# Editing a minibinder against RsfS

The binder covers a mixed surface on the ribosomal silencing factor RsfS from a Tissierellia bacterium. Strands and helices supply a patch of aromatic and aliphatic side chains, accompanied by charged residues and loops whose backbone can form hydrogen bonds. The binder is a helical protein of 66 residues. All structures and binding effects here are model predictions, and experiments might show otherwise.

Target sequence: MNSNDIARLMMKKLKERQGEDLLAYDISTASLGADVLVIATGRNTRHASALADELAELGRDSGLTLASREGRASGGWILLDFESIIVNVLDPQNRDYYALERLWKEYPLLDESSQY

Starting binder sequence: MKRRNKYVEILKLLVERLAERLEEEASSSDEKKKTVEKRVEKFREVANDATPDELIEILRELAKLL

Structure prediction before any mutation:
């Protein structure tokens, strides 16, 4: 299963768990050594943490290595570095404030989850 | 081949984007513009060799200026 396939599974899981404002960018050309960057919003800090926990498990079950889990002490922005996939889960205040998606607006989105 | 720290790279991109955003927003006020320009210049210099913790602190400082 390639990075795009795993990222699509992550997007599906995020949607199932009521994550909001879900974006996945193909950043394979961005010189970061990763193929996909995922951004999601939880309803609050606790929900963001729960989403991140679900994705850490899914990435591990998909054969990815979780190289690091970073975040603010308050828990309103969690970064999961799976090497090939980078995941950002934020609460609504930090999502609006940092507007991470603007860094990647020139890159193609992985479109909606596969219909297969 | 030299591996890059993706967390550090993203933090540096965020620092630069916030700095640019602050400069754009401050252009309408001479007082705010002067303060922002000094802060941005210093942050850009420090960010080149910053650790993740230092970059997070720079992001926090930039966020407070908005």
């Amino acid at each position: 299963m390639n990075s795009n396939d795993i990222a699509r599974l992550m997007m599906k899981k995020l949607k199932e768990r009521q994550g909001e404002d879900l974006l996945a960018y193909d950043i394979s050309t961005a010189s970061l050594g990763a193929d996909v960057l995922v951004i999601a919003t939880g309803r609050n800090t606790r929900h963001a943490s729960a989403l991140a926990d679900e994705l850490a498990e899914l990435g591990r079950d998909s054969g990815l290595t979780l190289a690091s889990r970073e975040g603010r002490a308050s828990g309103g922005w969690i970064l999961l570095d799976f090497e090939s996939i980078i995941v950002n889960v934020l609460d609504p205040q930090n999502r609006d404030y940092y507007a991470l998606e603007r860094l990647w607006k020139e890159y193609p989105l992985l479109d909606e989850s596969s219909q297969y | 081949m030299k591996r890059r720290n993706k967390y550090v790279e993203i933090l540096k991109l965020l620092v630069e984007r916030l700095a640019e955003r602050l400069e754009e927003e401050a252009s309408s006020s001479d007082e705010k513009k002067k303060t922002v320009e000094k802060r941005v210049e210093k942050f850009r210099e420090v960010a080149n060799d910053a650790t993740p913790d230092e970059l997070i602190e720079i992001l926090r400082e930039l966020a407070k200026l908005l």

## Trial 1: R4N, K6N and L59I

Binder Arg4 hydrogen-bonds to the backbone of target Ser31. Binder Lys6 lies against target Gly33, Ala34 and Ile86 and forms a salt bridge with Asp81. Both become asparagine, while Leu59, which grazes target Tyr98, becomes isoleucine.

Predicted affinity diminishes versus the starting design. The variant cannot be placed reliably, but losing two long, positive side chains, one paired with an aspartate, is a plausible cause.

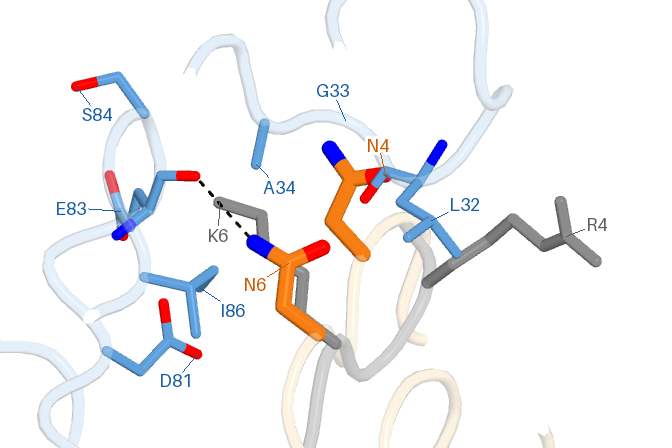
K6N and R4N near target Leu32, Asp81 and Ile86, with old side chains gray, new ones orange and target residues blue. Each close-up shows one of several predicted models, with close polar atoms joined by dashes; the text follows the consensus of the predictions, so the two can differ.

## Trial 2: R21V and A63V

Valine replaces binder Arg21, which hydrogen-bonds to the backbone of target Tyr97, and binder Ala63, which rests against the same tyrosine.

The pair is likely a wash, and the starting design stays. The new contacts are uncertain. The Arg21 hydrogen bond may matter little, or the edits may offset each other.

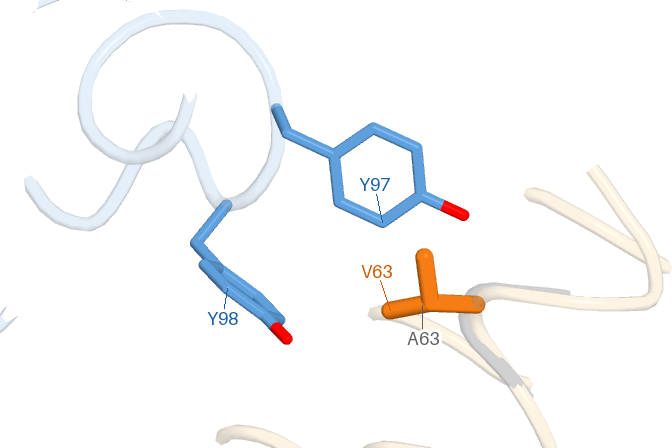
A63V near target Tyr97 and Tyr98, with the variant laid onto the earlier design's pose.

## Trial 3: K6Y and I10L

K6Y puts an aromatic ring in place of the lysine paired with target Asp81. I10L reshapes the binder side chain touching target Trp104.

With these edits, the binder is predicted to bind less strongly, so neither is kept. No dependable binding arrangement emerges, although tyrosine, like asparagine, lacks the charge for a salt bridge.

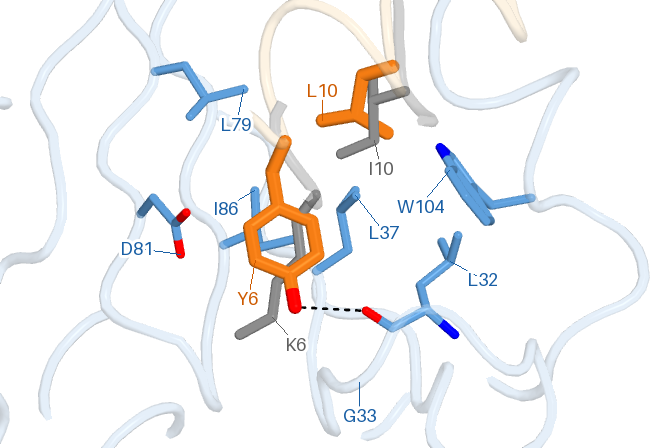
K6Y and I10L near target Asp81, Ile86 and Trp104.

## Trial 4: Y7L and L18I

Binder Tyr7, which lies against target Glu70 and Leu79, becomes leucine. Binder Leu18, in faint contact with target Tyr98, becomes isoleucine.

Predicted affinity falls below that of the starting design. The variant's placement is unresolved, but leucine may cover the target's strands less well than a broad ring does.

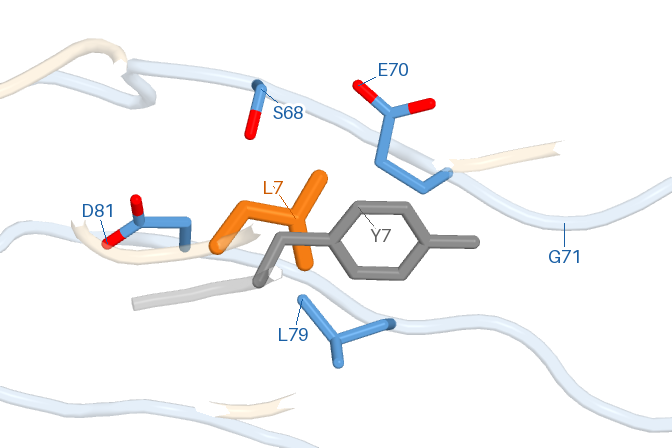
Y7L near target Glu70, Gly71 and Leu79.

## Trial 5: L14I and A63L

L14I alters a leucine in the binder's first helix that nestles among target Trp77, Leu100 and Leu103. A63L enlarges the alanine beside target Tyr97.

This is likely a setback, and no trustworthy complex is available to explain it. Isoleucine branches closer to the backbone and might fit the hydrophobic patch poorly, though A63L could also be responsible.

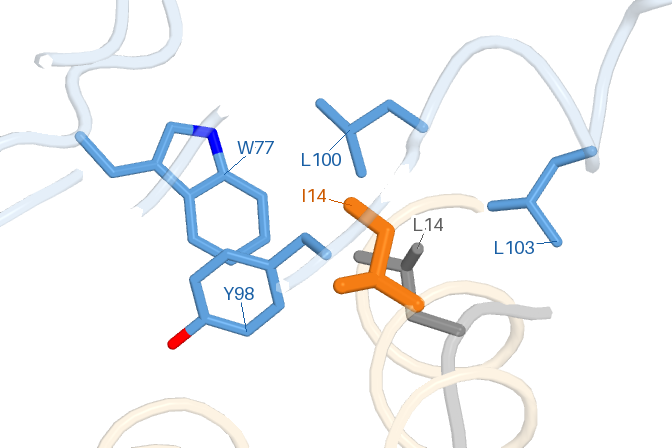
L14I near target Trp77, Tyr98, Leu100 and Leu103.

## Trial 6: E9A, I10Q and A63L

Binder Glu9, Ile10 and Ala63 touch target Leu32, Trp104 and Tyr97, respectively. The edits shorten the first, make the second polar and enlarge the third.

So edited, the binder is expected to bind less strongly than the starting design. Its contacts are uncertain, but burying a glutamine amide among hydrophobic residues could be costly.

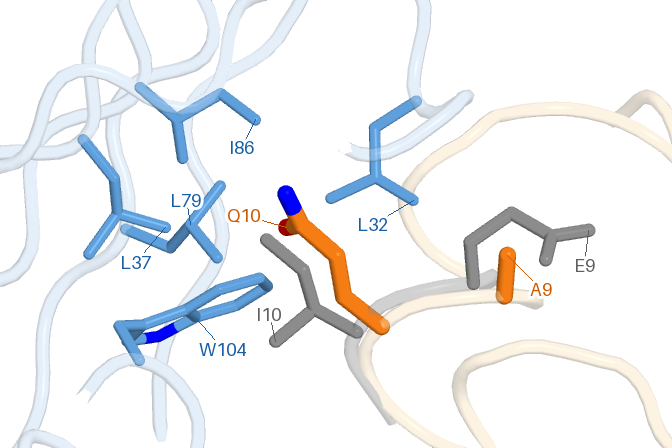
I10Q and E9A near target Leu32 and Trp104, with the variant laid onto the earlier design's pose.

## Trial 7: Y7F, I10F and L14F

Phenylalanine replaces binder Tyr7, Ile10 and Leu14, which together cover target Glu70, Leu79, Trp104, Trp77, Leu100 and Leu103.

Computed affinity diminishes versus the starting design. Extra bulk on this helical face may prevent a close fit, though the modelled position is too doubtful to confirm it.

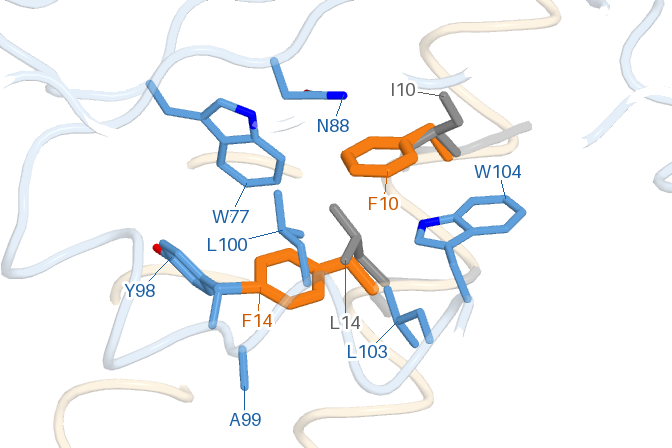
I10F and L14F near target Trp77, Leu100, Leu103 and Trp104.

## Trial 8: E9Q, L14S and A63L

E9Q neutralizes the glutamate beside target Leu32, and A63L adds bulk beside target Tyr97. L14S puts a small polar residue where leucine meets target Trp77, Leu100 and Leu103.

The combination is likely a setback, and the starting design remains the best design so far. The new contacts cannot be assigned, but serine presumably leaves the hydrophobic patch poorly covered.

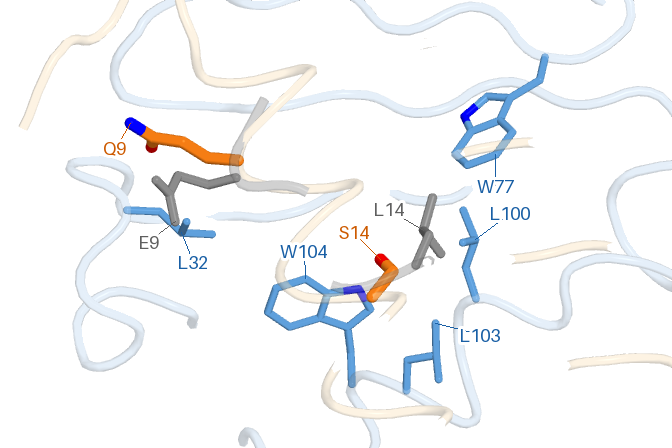
L14S and E9Q near target Leu32, Trp77, Leu100 and Leu103.

## Trial 9: K6R and R17H

K6R exchanges the lysine paired with target Asp81 for another positive residue. R17H replaces an arginine that hydrogen-bonds to the backbone of target Tyr98 and sits near target Arg102.

With these edits, the binder is predicted to bind far more strongly, and both are carried forward.

Binder Arg6 keeps the salt bridge and adds hydrogen bonds to the backbone of target Leu32, Gly33 and Glu83. Binder His17 settles against target Leu103. Nearby, binder Arg4 and Ile10 gain contact with target Leu32, and binder Tyr7 with target Gly71, while Ala63 loosens from target Tyr97. Arginine's branched guanidinium group probably reaches more acceptors than lysine can, and histidine probably eases repulsion from Arg102. Their contributions cannot be separated.

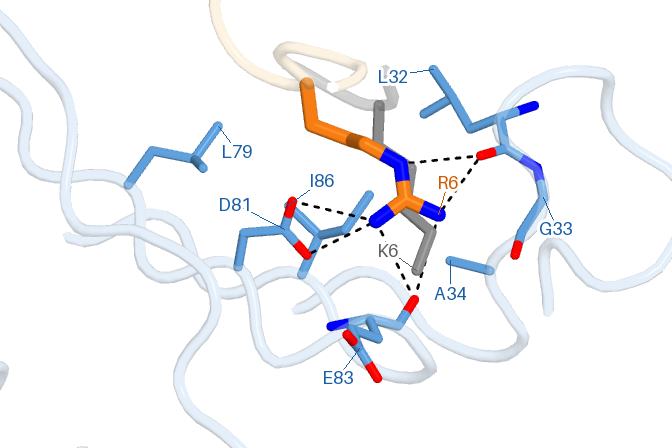
K6R near target Leu32, Gly33, Asp81 and Glu83.

## Trial 10: H17F, S27K and R60D

Binder His17, touching target Leu103, becomes phenylalanine, and Ser27, which has no lasting target contact, becomes lysine. In the binder's third helix, R60D reverses a positive charge near target Arg72.

Predicted affinity improves over the best design so far, and all three edits are kept.

Binder Phe17 lies against both target Arg102 and Leu103, binder Asp60 hydrogen-bonds to target Tyr97, and Lys27 still finds no steady partner. Broader nonpolar contact, the new hydrogen bond and reduced repulsion may all contribute.

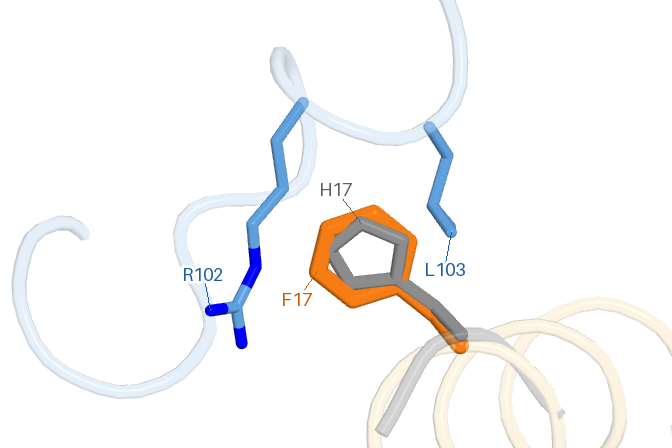
H17F near target Arg102 and Leu103.

## Trial 11: Y7H, F17L and L18Y

Y7H shrinks the binder ring now covering target Glu70, Gly71, Trp77 and Leu79. F17L removes the ring beside target Arg102 and Leu103, and L18Y enlarges a leucine that only skims Arg102.

This is likely a large setback, and the edits are dropped. His7 loses target Leu79, Leu17 loses target Arg102, and Tyr18 merely brushes target Tyr97. Binder Arg6 also loses its hydrogen bond to target Gly33. The smaller side chains at positions 7 and 17 seem to cover too little surface.

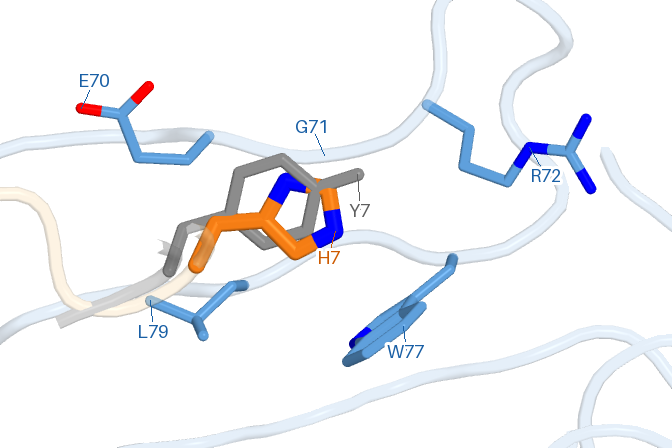
Y7H near target Glu70, Gly71, Trp77 and Leu79.

## Trial 12: Y7F and A63I

Y7F removes the hydroxyl from the tyrosine lying across the target's strands. A63I enlarges an alanine that now scarcely reaches target Tyr97.

So edited, the binder is expected to bind less strongly, and neither edit is kept. Phe7 retains the tyrosine's partners and Ile63 meets target Tyr97, but binder Arg4 loses its hydrogen bond to target Ser31, and both Arg4 and Ile10 lose packing against target Leu32. Either edit might shift the binder away from that loop.

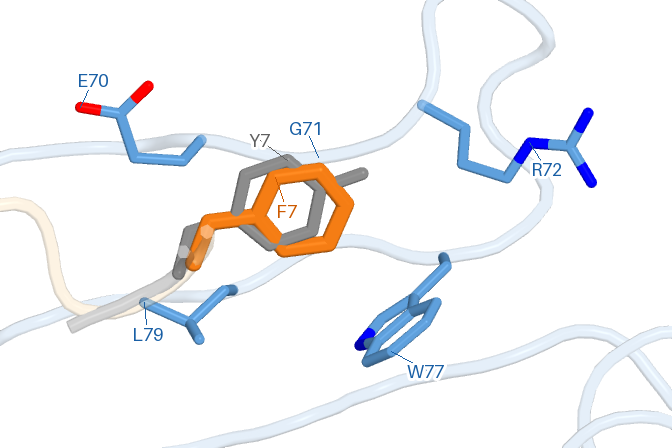
Y7F near target Glu70, Gly71, Trp77 and Leu79.

## Trial 13: Y7V and L18I

Valine replaces binder Tyr7, which spans target Glu70, Gly71, Trp77 and Leu79. Isoleucine replaces binder Leu18, at the fringe of target Arg102.

Predicted affinity drops sharply versus the best design so far. The variant has no reliable placement, but valine is probably too short to stand in for the ring, and it also favors helices less.

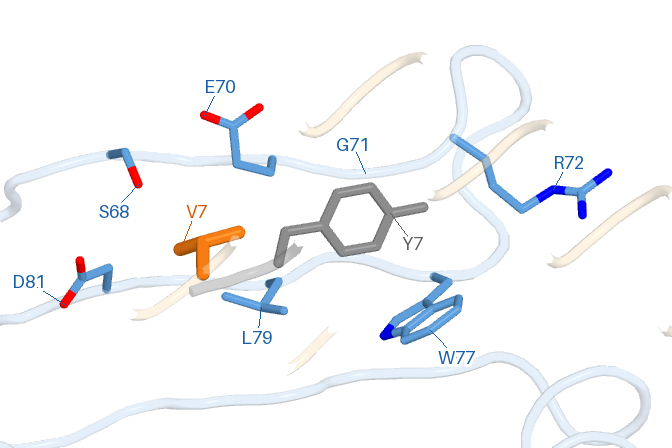
Y7V near target Glu70, Gly71, Trp77 and Leu79.

## Trial 14: R4H and D60Y

R4H replaces the arginine that hydrogen-bonds to the backbone of target Ser31 and Leu32. D60Y replaces the aspartate bonded to target Tyr97.

The pair is likely a major setback and is not kept. His4 makes no lasting contact, Tyr60 only grazes target Tyr97, and binder Ile10 loses target Leu32. Losing hydrogen bonds at two separate sites plausibly accounts for the decline.

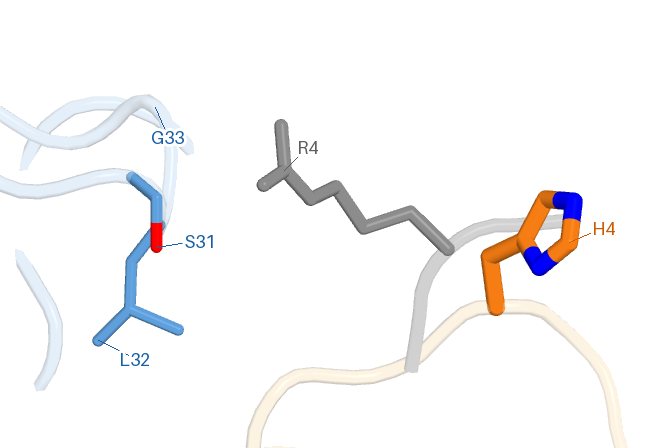
R4H near target Ser31, Leu32 and Gly33.

## Trial 15: R4Q, L14V and A63G

R4Q changes the arginine holding target Ser31 and Leu32. L14V shortens the leucine among target Trp77, Tyr98, Leu100 and Leu103, and A63G removes a methyl group near target Tyr97.

With these edits, the binder is predicted to bind far less strongly, so they are discarded. Gln4 lets go of the loop, Val14 hardly reaches its neighbors, and binder Asp60 loses its bond to target Tyr97. New hydrogen bonds join the backbone of binder Gly63 and Leu59 to Tyr97, and binder Asn5 to target Glu70, but apparently do not compensate.

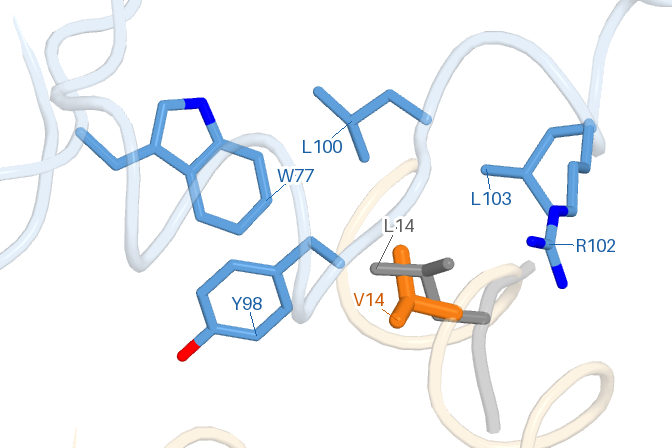
L14V near target Trp77, Tyr98, Leu100 and Leu103.

## Trial 16: Y7F, L11I and I56E

Binder Tyr7, on the target's strands, loses its hydroxyl. Binder Leu11, touching target Trp77, becomes isoleucine, and binder Ile56, touching target Arg72, becomes glutamate.

Predicted affinity diminishes greatly versus the best design so far. Glu56 gains a salt bridge with target Arg72 and a hydrogen bond to target Tyr98, and Ile11 still meets Trp77. Phe7 trades target Leu79 for Arg72, and its backbone bonds to target Glu70. However, binder Arg4 and Arg6 lose their bonds to target Ser31 and Gly33, respectively, suggesting that the gains come at the expense of the loop.

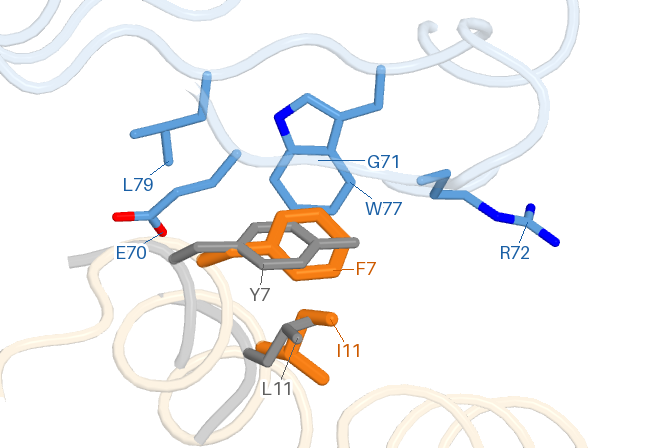
Y7F and L11I near target Glu70, Arg72, Trp77 and Leu79.

## The final design

The best design overall comes from trial 10. It carries K6R, R17F (by way of histidine), S27K and R60D, and is predicted to bind far more strongly than the start, with a confidently modelled interface.

Final binder sequence: MKRRNRYVEILKLLVEFLAERLEEEAKSSDEKKKTVEKRVEKFREVANDATPDELIEILDELAKLL

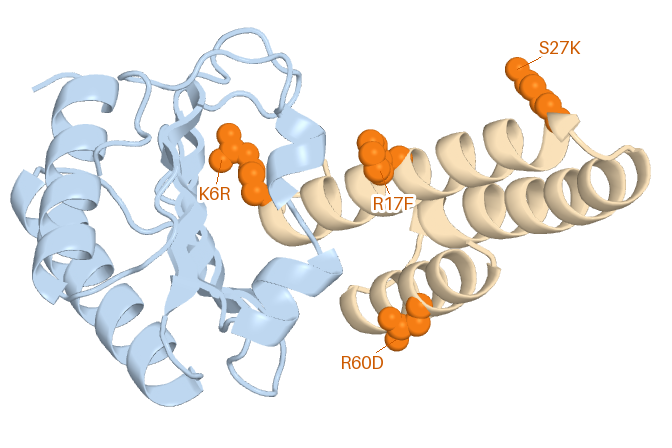
The final complex, with the target pale blue, the binder pale orange and side chains that differ from the start as orange spheres.

## What this target wants from a binder

The predictions favor arginine at binder positions 4 and 6, where it can hydrogen-bond to the target loop from Ser31 to Gly33 and, from position 6, pair with target Asp81. Along the binder's first helix, they favor Tyr7 across the target's strands, Ile10 against target Leu32 and Trp77, Leu14 in the hydrophobic patch, and Phe17 against target Arg102 and Leu103. In the third helix, they favor Asp60 as a partner for target Tyr97.

The predictions disfavor shorter side chains at binder positions 4, 7 and 14, loss of charge at position 6, and positive charges at positions 17 and 60, near target arginines. Even conservative replacements of Tyr7 or Leu14 appear only in poorer designs, as do new contacts that come with a looser hold on the loop. Because every trial combines edits, each of these preferences remains an inference.